Client: Which surface does this nanobody cover on its target, a nuclear transport factor 2 family protein from Gammaproteobacteria?

Target: MKKFSVLAAATVLLFAVTAYAQQPTWDKTQMEVWSLVEQSWVDDVAENGKWPAAYVHDNYSAWGDDTAAPRGKDSAISWSRFADENGNTLKYELAPEAIAVANDTAVVHYNVSMVTENHEGKRSSSVGRITEVLIRDGRGWKWLGGVSYEPKLNK

Starting nanobody: QVQLVESGGGLVQAGGSLRLSCAASGITDSLGLMGWYRQAPGKERELVAGISRFGTATYYADSVKGRFTISRDNAKNTVYLQMNSLKPEDTAVYYCAADDVFDLDDTYWGQGTQVTVSS

In silico complex, binder last:
Amino acid sequence: MKKFSVLAAATVLLFAVTAYAQQPTWDKTQMEVWSLVEQSWVDDVAENGKWPAAYVHDNYSAWGDDTAAPRGKDSAISWSRFADENGNTLKYELAPEAIAVANDTAVVHYNVSMVTENHEGKRSSSVGRITEVLIRDGRGWKWLGGVSYEPKLNK
Amino acid sequence: QVQLVESGGGLVQAGGSLRLSCAASGITDSLGLMGWYRQAPGKERELVAGISRFGTATYYADSVKGRFTISRDNAKNTVYLQMNSLKPEDTAVYYCAADDVFDLDDTYWGQGTQVTVSS
């Protein structure tokens, strides 16, 4: 499963132009979590096999608006391989919004904009709103779950 | 194995500026959070500034906000600390640090670079 998938093409407002002027300032733990989120996009876009397998907890459960039901770890791994064979991400930008940390749990909210190319060479633009839940597991953080969807343009 | 090499330290008068650089080499593909710590004689090492993998989020200690700016060039695997309006209290050895995103218990450290601010 790609970090983000959309079911339909949409006009993209390039979030990055305004986001650079309003980057959040966080504590060390929030910065650690955010750097892991950023790295997960590096690996997913590189299609190097690390996302989701190296990042998710065994009890992972996530639900994007592109599927009828939530996906667990094994399902997410299988769908990530399929997605890699059917398209590539050409460009993406992440806009962090908020990270809440309590005990060993983090909830991350962010937006993404991206340009993808399918196997026929057709390009599309999309935006996504992503909420992900991470849990501290030993020496680092692991994804426990999340939701993603394409927001309506209203704010 | 990751190696961090700092440069750009030196002696400067109060009110002056310095720019520190930290170049990372080795197996750097999972380095995430990078930053700068400082340690004055007889004091604990303190986090001064941090920057996320893509530079989309930053941290600054209250004592340096508005005066120091951290930035990152991932093509060069280098992080920078622009230090403006320097004060004698900023005198310390400055250390570059980097965390592996998969192992937050094992922080990589540089050897340090001395910054001395004279009144």
């Amino acid at each position: 499963m790609k970090k983000f998938s959309v079911l339909a093409a949409a006009t993209v407002l390039l979030f990055a132009v305004t986001a650079y002027a309003q980057q959040p300032t966080w504590d060390k733990t929030q910065m650690e979590v955010w750097s892991l989120v950023e790295q997960s996009w590096v690996d997913d876009v590189a299609e190097n096999g690390k996302w989701p397998a190296a990042y998710v907890h065994d009890n992972y459960s996530a639900w994007g608006d592109d599927t009828a039901a939530p996906r667990g770890k094994d399902s997410a791994i299988s769908w990530s391989r399929f997605a890699d064979e059917n398209g590539n991400t050409l460009k993406y930008e992440l806009a962090p919004e908020a990270i809440a940390v309590a005990n060993d749990t983090a909830v991350v909210h962010y937006n993404v904009s991206m340009v993808t190319e399918n196997h026929e060479g057709k390009r599309s633009s999309s935006v996504g709103r992503i909420t992900e839940v991470l849990i501290r597991d030993g020496r680092g953080w692991k994804w426990l779950g999340g939701v993603s969807y394409e927001p309506k343009l209203n704010k | 194995q990751v190696q961090l090499v700092e440069s750009g330290g030196g002696l400067v008068q109060a009110g002056g500026s310095l720019r520190l650089s930290c170049a990372a080499s080795g197996i750097t593909d999972s380095l995430g959070l990078m930053g700068w710590y400082r340690q004055a004689p007889g004091k604990e090492r303190e986090l001064v500034a941090g920057i996320s993998r893509f530079g989309t989020a930053t941290y600054y200690a209250d004592s340096v906000k508005g005066r120091f700016t951290i930035s990152r060039d991932n093509a060069k695997n280098t992080v920078y600390l622009q230090m403006n309006s320097l004060k004698p209290e900023d005198t310390a050895v400055y250390y570059c640090a980097a965390d592996d995103v998969f192992d937050l218990d094992d922080t990589y450290w540089g050897q340090g670079t001395q910054v001395t601010v004279s009144s």

Consultant: Numbering sequentially along each chain, it covers the target's helical face from K28 to V42, strand residues including Y92 and P96, and loops bearing W26, Y55 and R139. Every effect I describe rests on an interface score from a predicted structure, so neither structures nor outcomes are measured.

Client: What does D to Y at position 103, in the binder's CDR3, do?

Consultant: Predicted affinity falls. Tyrosine still lies against target R139 but cannot keep aspartate's salt bridge. Binder D105 also loses its bridge to target R136.

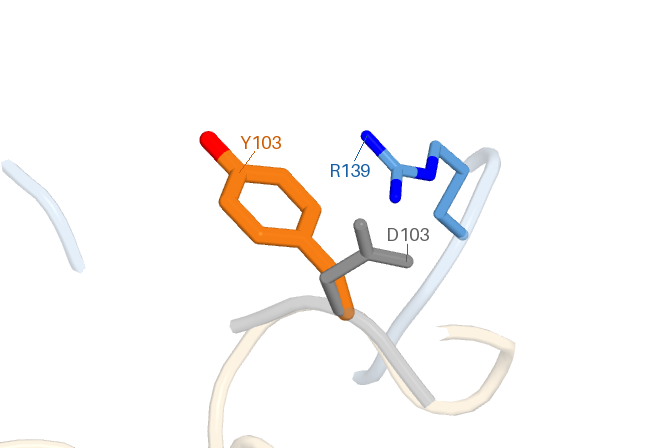
D to Y at position 103 beside target R139, with the old side chain gray, the new one orange and target residues blue. Only one of the repeated predictions is pictured each time, with dashes for its possible hydrogen bonds; the text counts only contacts that most of the models share.

Client: And A to V at position 57 in CDR2, with D to W at position 105 in CDR3?

Consultant: That variant comes out far behind in the prediction. Valine extends alanine's contacts with target W26 and M31 to W34 and P96, but tryptophan gives up salt bridges to target R136 and R139. The lost charge is a plausible cause, though the pairing leaves that open.

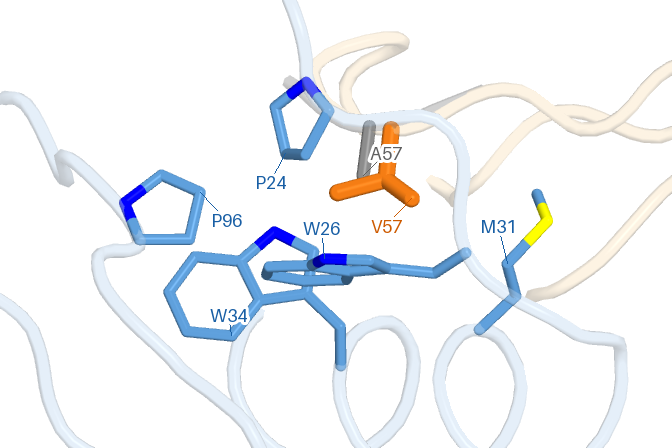
A to V at position 57, with target W26, M31, W34 and P96.

Client: What about D to E at position 29 in CDR1, plus F to Y at position 102 in CDR3?

Consultant: Predicted binding is greatly reduced. Glutamate keeps the backbone hydrogen bond to target Q39, while tyrosine stays against target Y55 and adds hydrogen bonds to it and D43. Binder L33 loses target E32 and binder D105 loses R136, but neither substitution can be singled out.

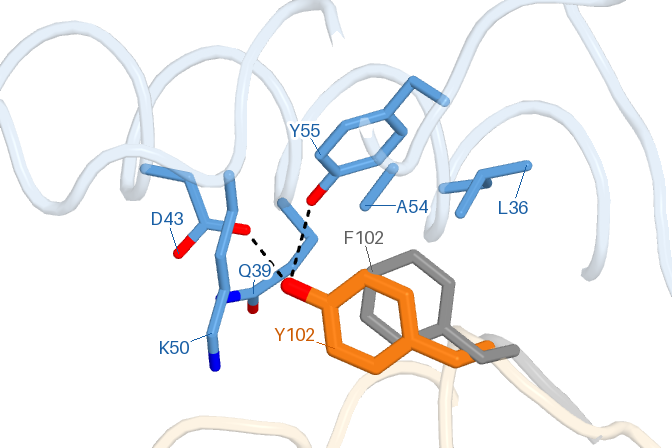
F to Y at position 102, near target D43 and Y55.

Client: How does T to V at position 58, in CDR2, fare?

Consultant: Predicted binding is essentially unchanged, so the working design stays. The backbone hydrogen bond to target W26 survives, joined by one to P24 and contact with Q23. A backbone interaction presumably has little need of threonine's hydroxyl.

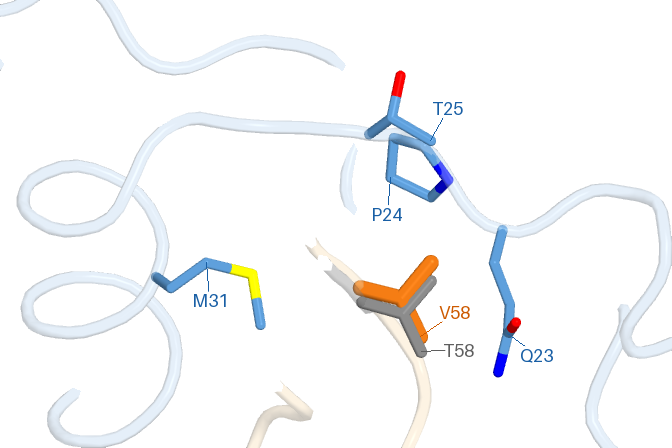
T to V at position 58, beside target Q23 and P24.

Client: Suppose we take D to R at position 103?

Consultant: Predicted affinity falls sharply. The salt bridge to target R139 gives way to neighboring positive charges, and binder D105 again loses target R136. Repulsion may be why this costs more than neutral tyrosine.

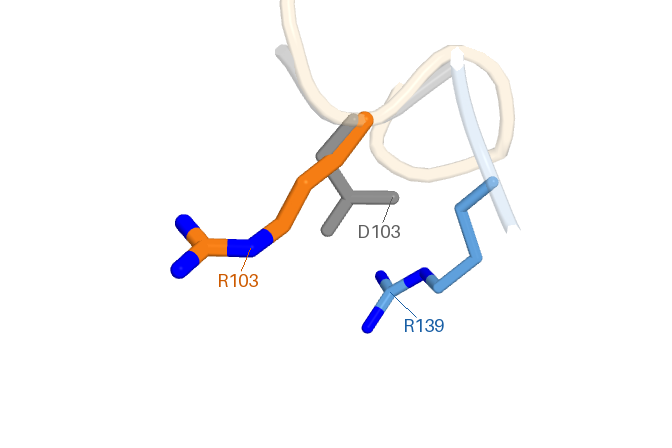
D to R at position 103, facing target R139.

Client: And F to R at position 54, in CDR2?

Consultant: It comes out about level in the prediction and is not adopted. Arginine keeps phenylalanine's contacts with target E38, V42 and Y92, dropping L94 but hydrogen bonding to Y92. Its long aliphatic stem may stand in for the ring.

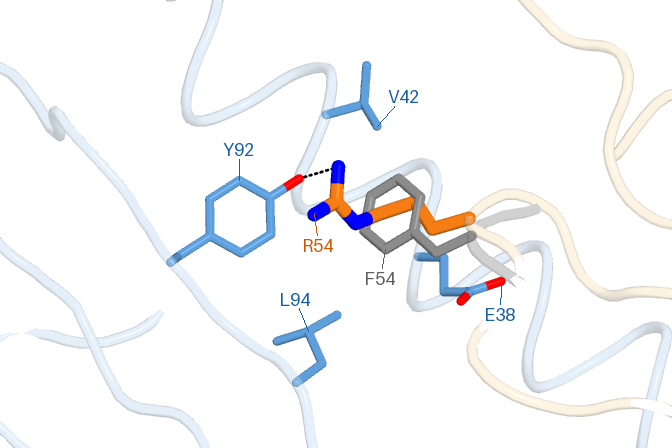
F to R at position 54, among target E38, V42, Y92 and L94.

Client: What happens with A to D at position 57?

Consultant: It is far inferior by the score. Alanine rests against target W26 and M31, whereas with aspartate the binder cannot be placed reliably. Burying a charge in that hydrophobic patch is probably costly.

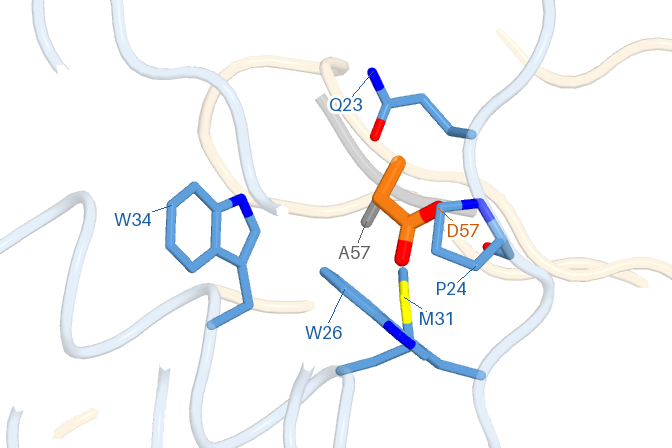
A to D at position 57, near target W26 and M31.

Client: How about R to K at position 53, in CDR2?

Consultant: Predicted affinity rises, making this the working design. Lysine preserves the backbone hydrogen bonds to target S35 and E38 and the hydrogen bond to Q39, while its packing shifts from S35 toward Q39. Such similar contacts don't clearly explain the gain.

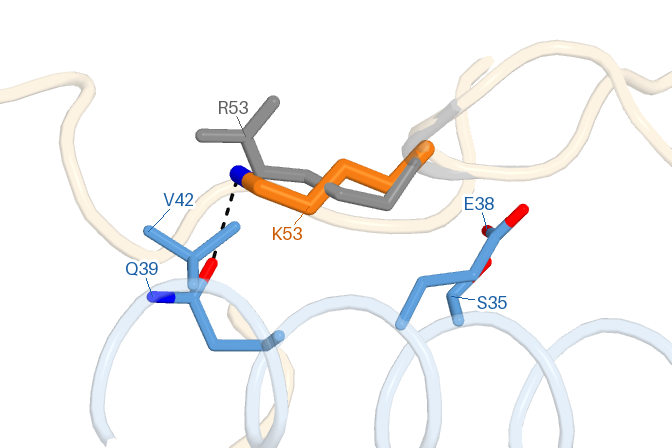
R to K at position 53, along target S35, E38 and Q39.

Client: On that background, what does L to M at position 104, in CDR3, do?

Consultant: Predicted binding is reduced. Methionine keeps contact with target E32 and the backbone bond to R139, but trades G140 for W141. Binder D106 also loses a salt bridge that it makes with R139 in the working design. Branched leucine may seat this loop better.

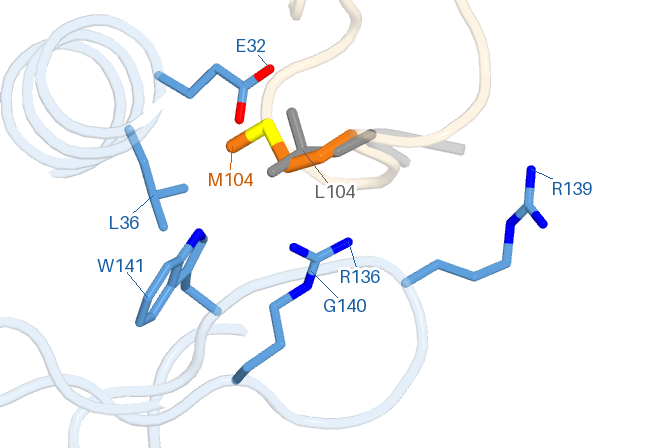
L to M at position 104, with target E32, R139, G140 and W141.

Client: And S to R at position 52, in CDR2?

Consultant: The variant is far behind in the prediction. Serine hydrogen bonds to target E38, but arginine yields no trustworthy arrangement of the complex. Its charge would suit glutamate, so bulk is the likelier obstacle.

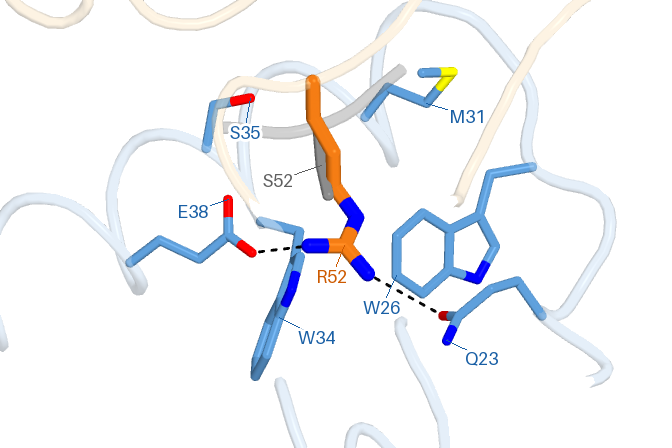
S to R at position 52, near target M31, W34 and E38.

Client: What about S to L at position 52 with F to D at position 54?

Consultant: Predicted affinity drops steeply. Leucine touches target M31 and W34 but forfeits serine's bond to E38. Aspartate abandons the ring's packing and puts negative charge near E38, and binder K53 loses its backbone bonds to the helix. Either substitution could be responsible.

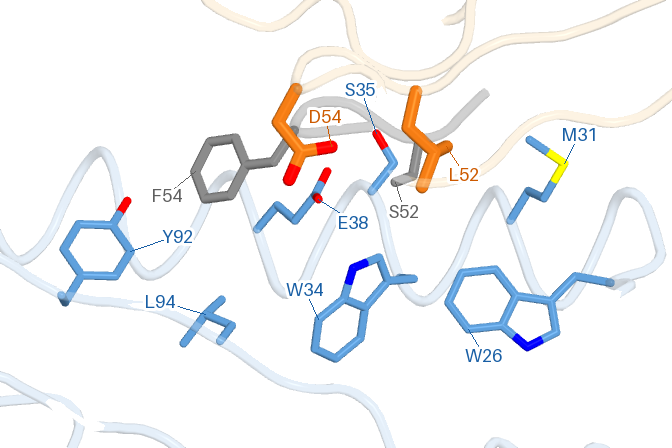
S to L at position 52 and F to D at position 54, around target W34 and E38.

Client: Then I to T at position 51, in CDR2, with F to Y at position 54?

Consultant: By the score, that is much inferior. Position 51 only grazes target M31 either way, while tyrosine keeps E38 and V42 but loses Y92 and L94. The hydroxyl may fit poorly, or threonine may weaken the support beneath the loop.

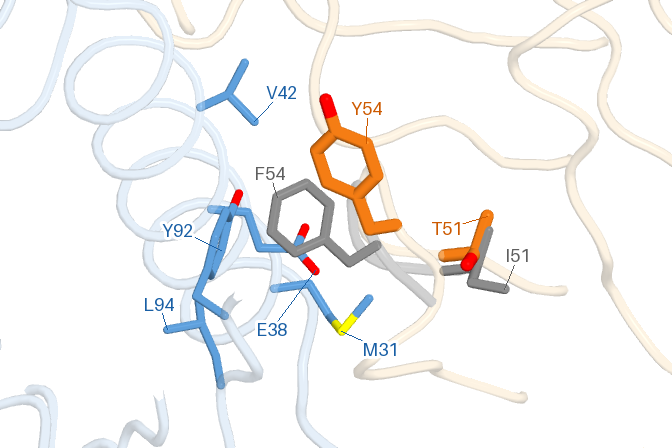
I to T at position 51 and F to Y at position 54, with target M31, V42 and Y92.

Client: How does F to I at both positions 54 and 102 fare?

Consultant: Predicted binding is strongly reduced. Binder I54 retains target E38, V42 and Y92 but not L94, and binder I102 still meets target Y55. Binder L33 loses its backbone bond to target S35, and binder T56 leaves P96. Branching near the backbone might disturb either loop.

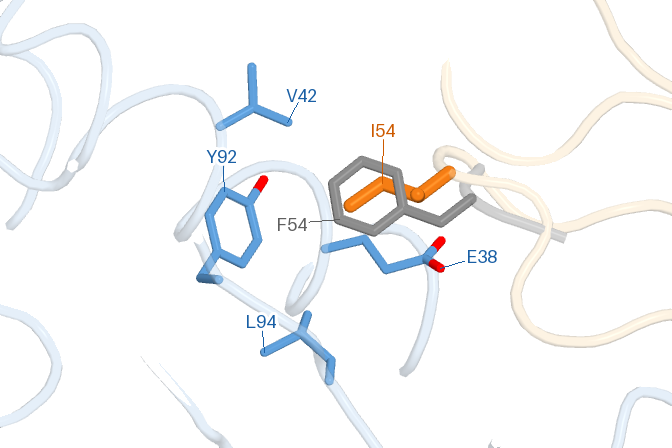
F to I at position 54, with target E38, V42, Y92 and L94.

Client: What does D to Y at position 103 do with binder K53 present?

Consultant: It again comes out behind in the prediction. The salt bridge to target R139 disappears, as does binder D105's to R136, reinforcing the case for an acid here.

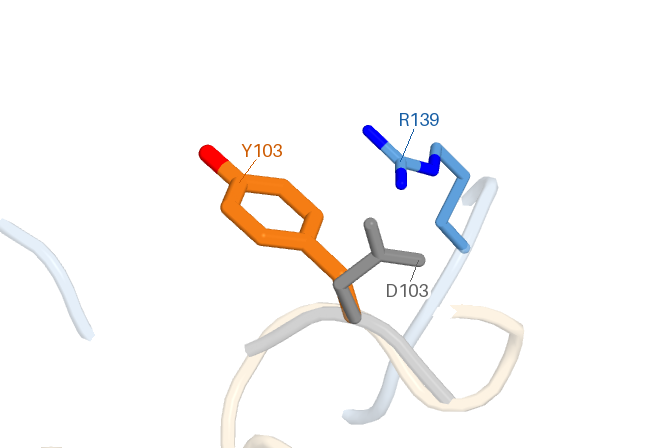
D to Y at position 103, against target R139.

Client: And G to I at position 32, in CDR1?

Consultant: Predicted affinity falls. Glycine scarcely reaches target S35, whereas isoleucine bonds to it through the backbone and contacts S35, L36 and Q39. However, binder L33 loses its own bond to S35 and binder A57 leaves M31, suggesting that the bulk displaces existing contacts.

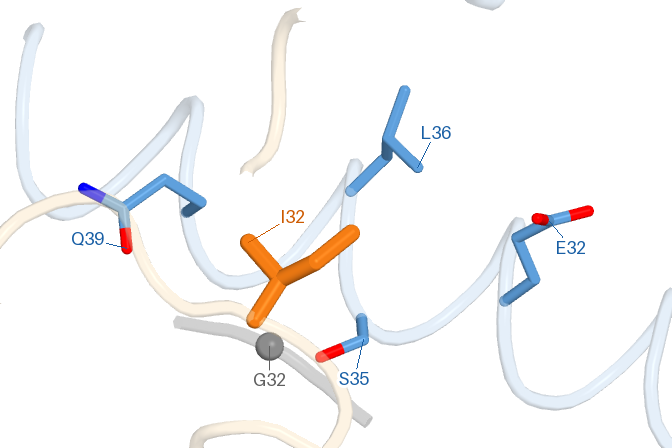
G to I at position 32, against target S35, L36 and Q39.

Client: What about T to G at position 56 in CDR2, with D to S at position 106 in CDR3?

Consultant: The pair is far inferior by the score. Glycine surrenders threonine's hydrogen bonds to target W34 and E38 and its packing against P96. Serine replaces the salt bridge to target R139 with a hydrogen bond. Both losses may contribute.

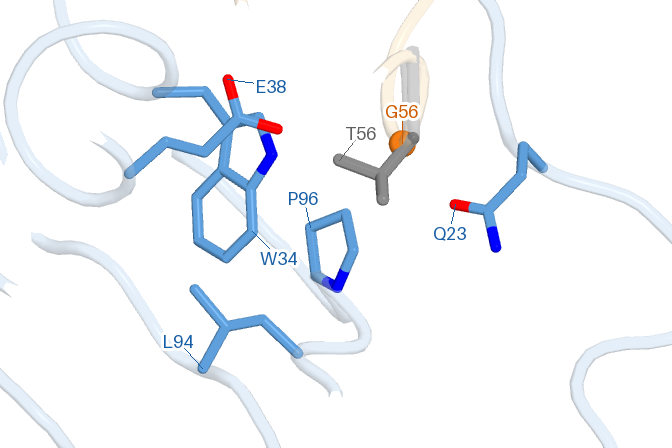
T to G at position 56, near target W34, E38 and P96.

Client: How about S to N at position 30, in CDR1, with A to L at position 57?

Consultant: Predicted binding is improved, and both enter the working design. Asparagine, like serine, makes only glancing contact, here with target Q39 and K50. Leucine reaches beyond target W26 and M31 to W34 and P96. Filling that hydrophobic patch plausibly helps, though it is not isolated, and valine reaches the same residues in a pair that scores poorly.

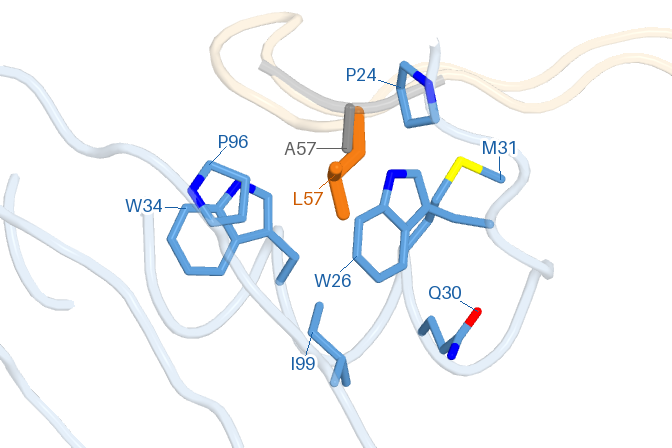
A to L at position 57, among target W26, M31, W34 and P96.

Client: And F to L at position 54?

Consultant: It comes out ahead in the prediction and is kept. Leucine holds the backbone bond to target E38 and contacts with E38, V42 and Y92, releasing L94, while binder N30 gains a hydrogen bond to target K50. Arginine and isoleucine meet those same residues near position 54, so that packing alone doesn't explain the gain.

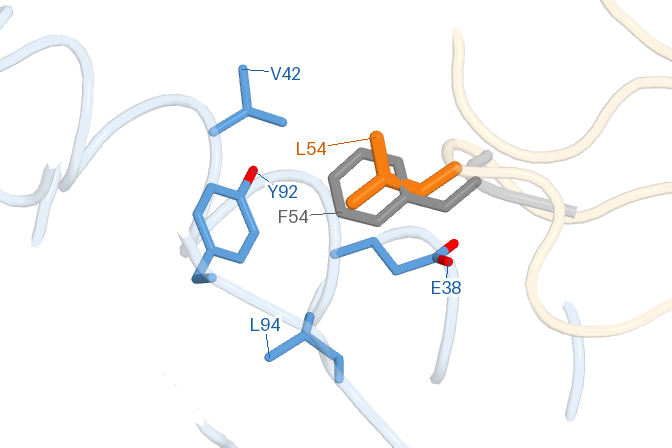
F to L at position 54, with target E38, V42, Y92 and L94.

Client: Which design is best overall?

Consultant: That one, carrying N30, K53, L54 and L57. It is far superior to the start by the score, with a confidently predicted interface.

Final nanobody: QVQLVESGGGLVQAGGSLRLSCAASGITDNLGLMGWYRQAPGKERELVAGISKLGTLTYYADSVKGRFTISRDNAKNTVYLQMNSLKPEDTAVYYCAADDVFDLDDTYWGQGTQVTVSS

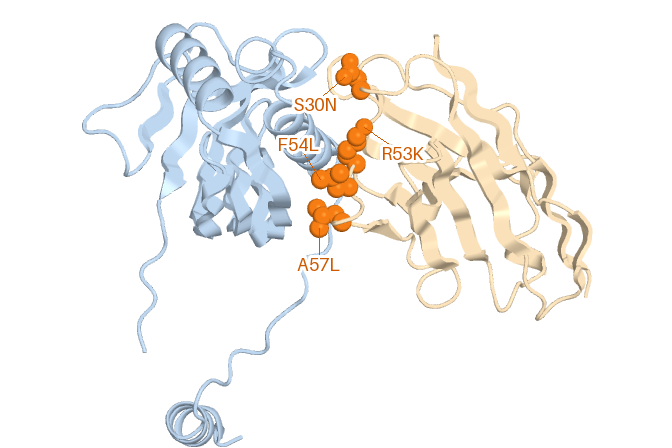
The final complex, with the target pale blue, the binder pale orange and changed side chains as orange spheres.

Client: So what does this target want from a binder?

Consultant: Along the target's helix, the predictions favor small polar side chains at binder positions 52 and 56 to bond with E38, lysine at 53, and glycine at 32. The best design places leucine at 57 against target W26, M31, W34 and P96, and at 54 against V42 and Y92, where an aromatic ring is dispensable. At the target's R136 and R139 patch, they favor keeping binder D103, D105 and D106, with leucine at 104.

Avoid positive charge at 103, aspartate at 57, and bulk at 32 or 52. Extra contacts alone do not ensure better predicted binding, and substitutions seen only in pairs remain individually uncertain.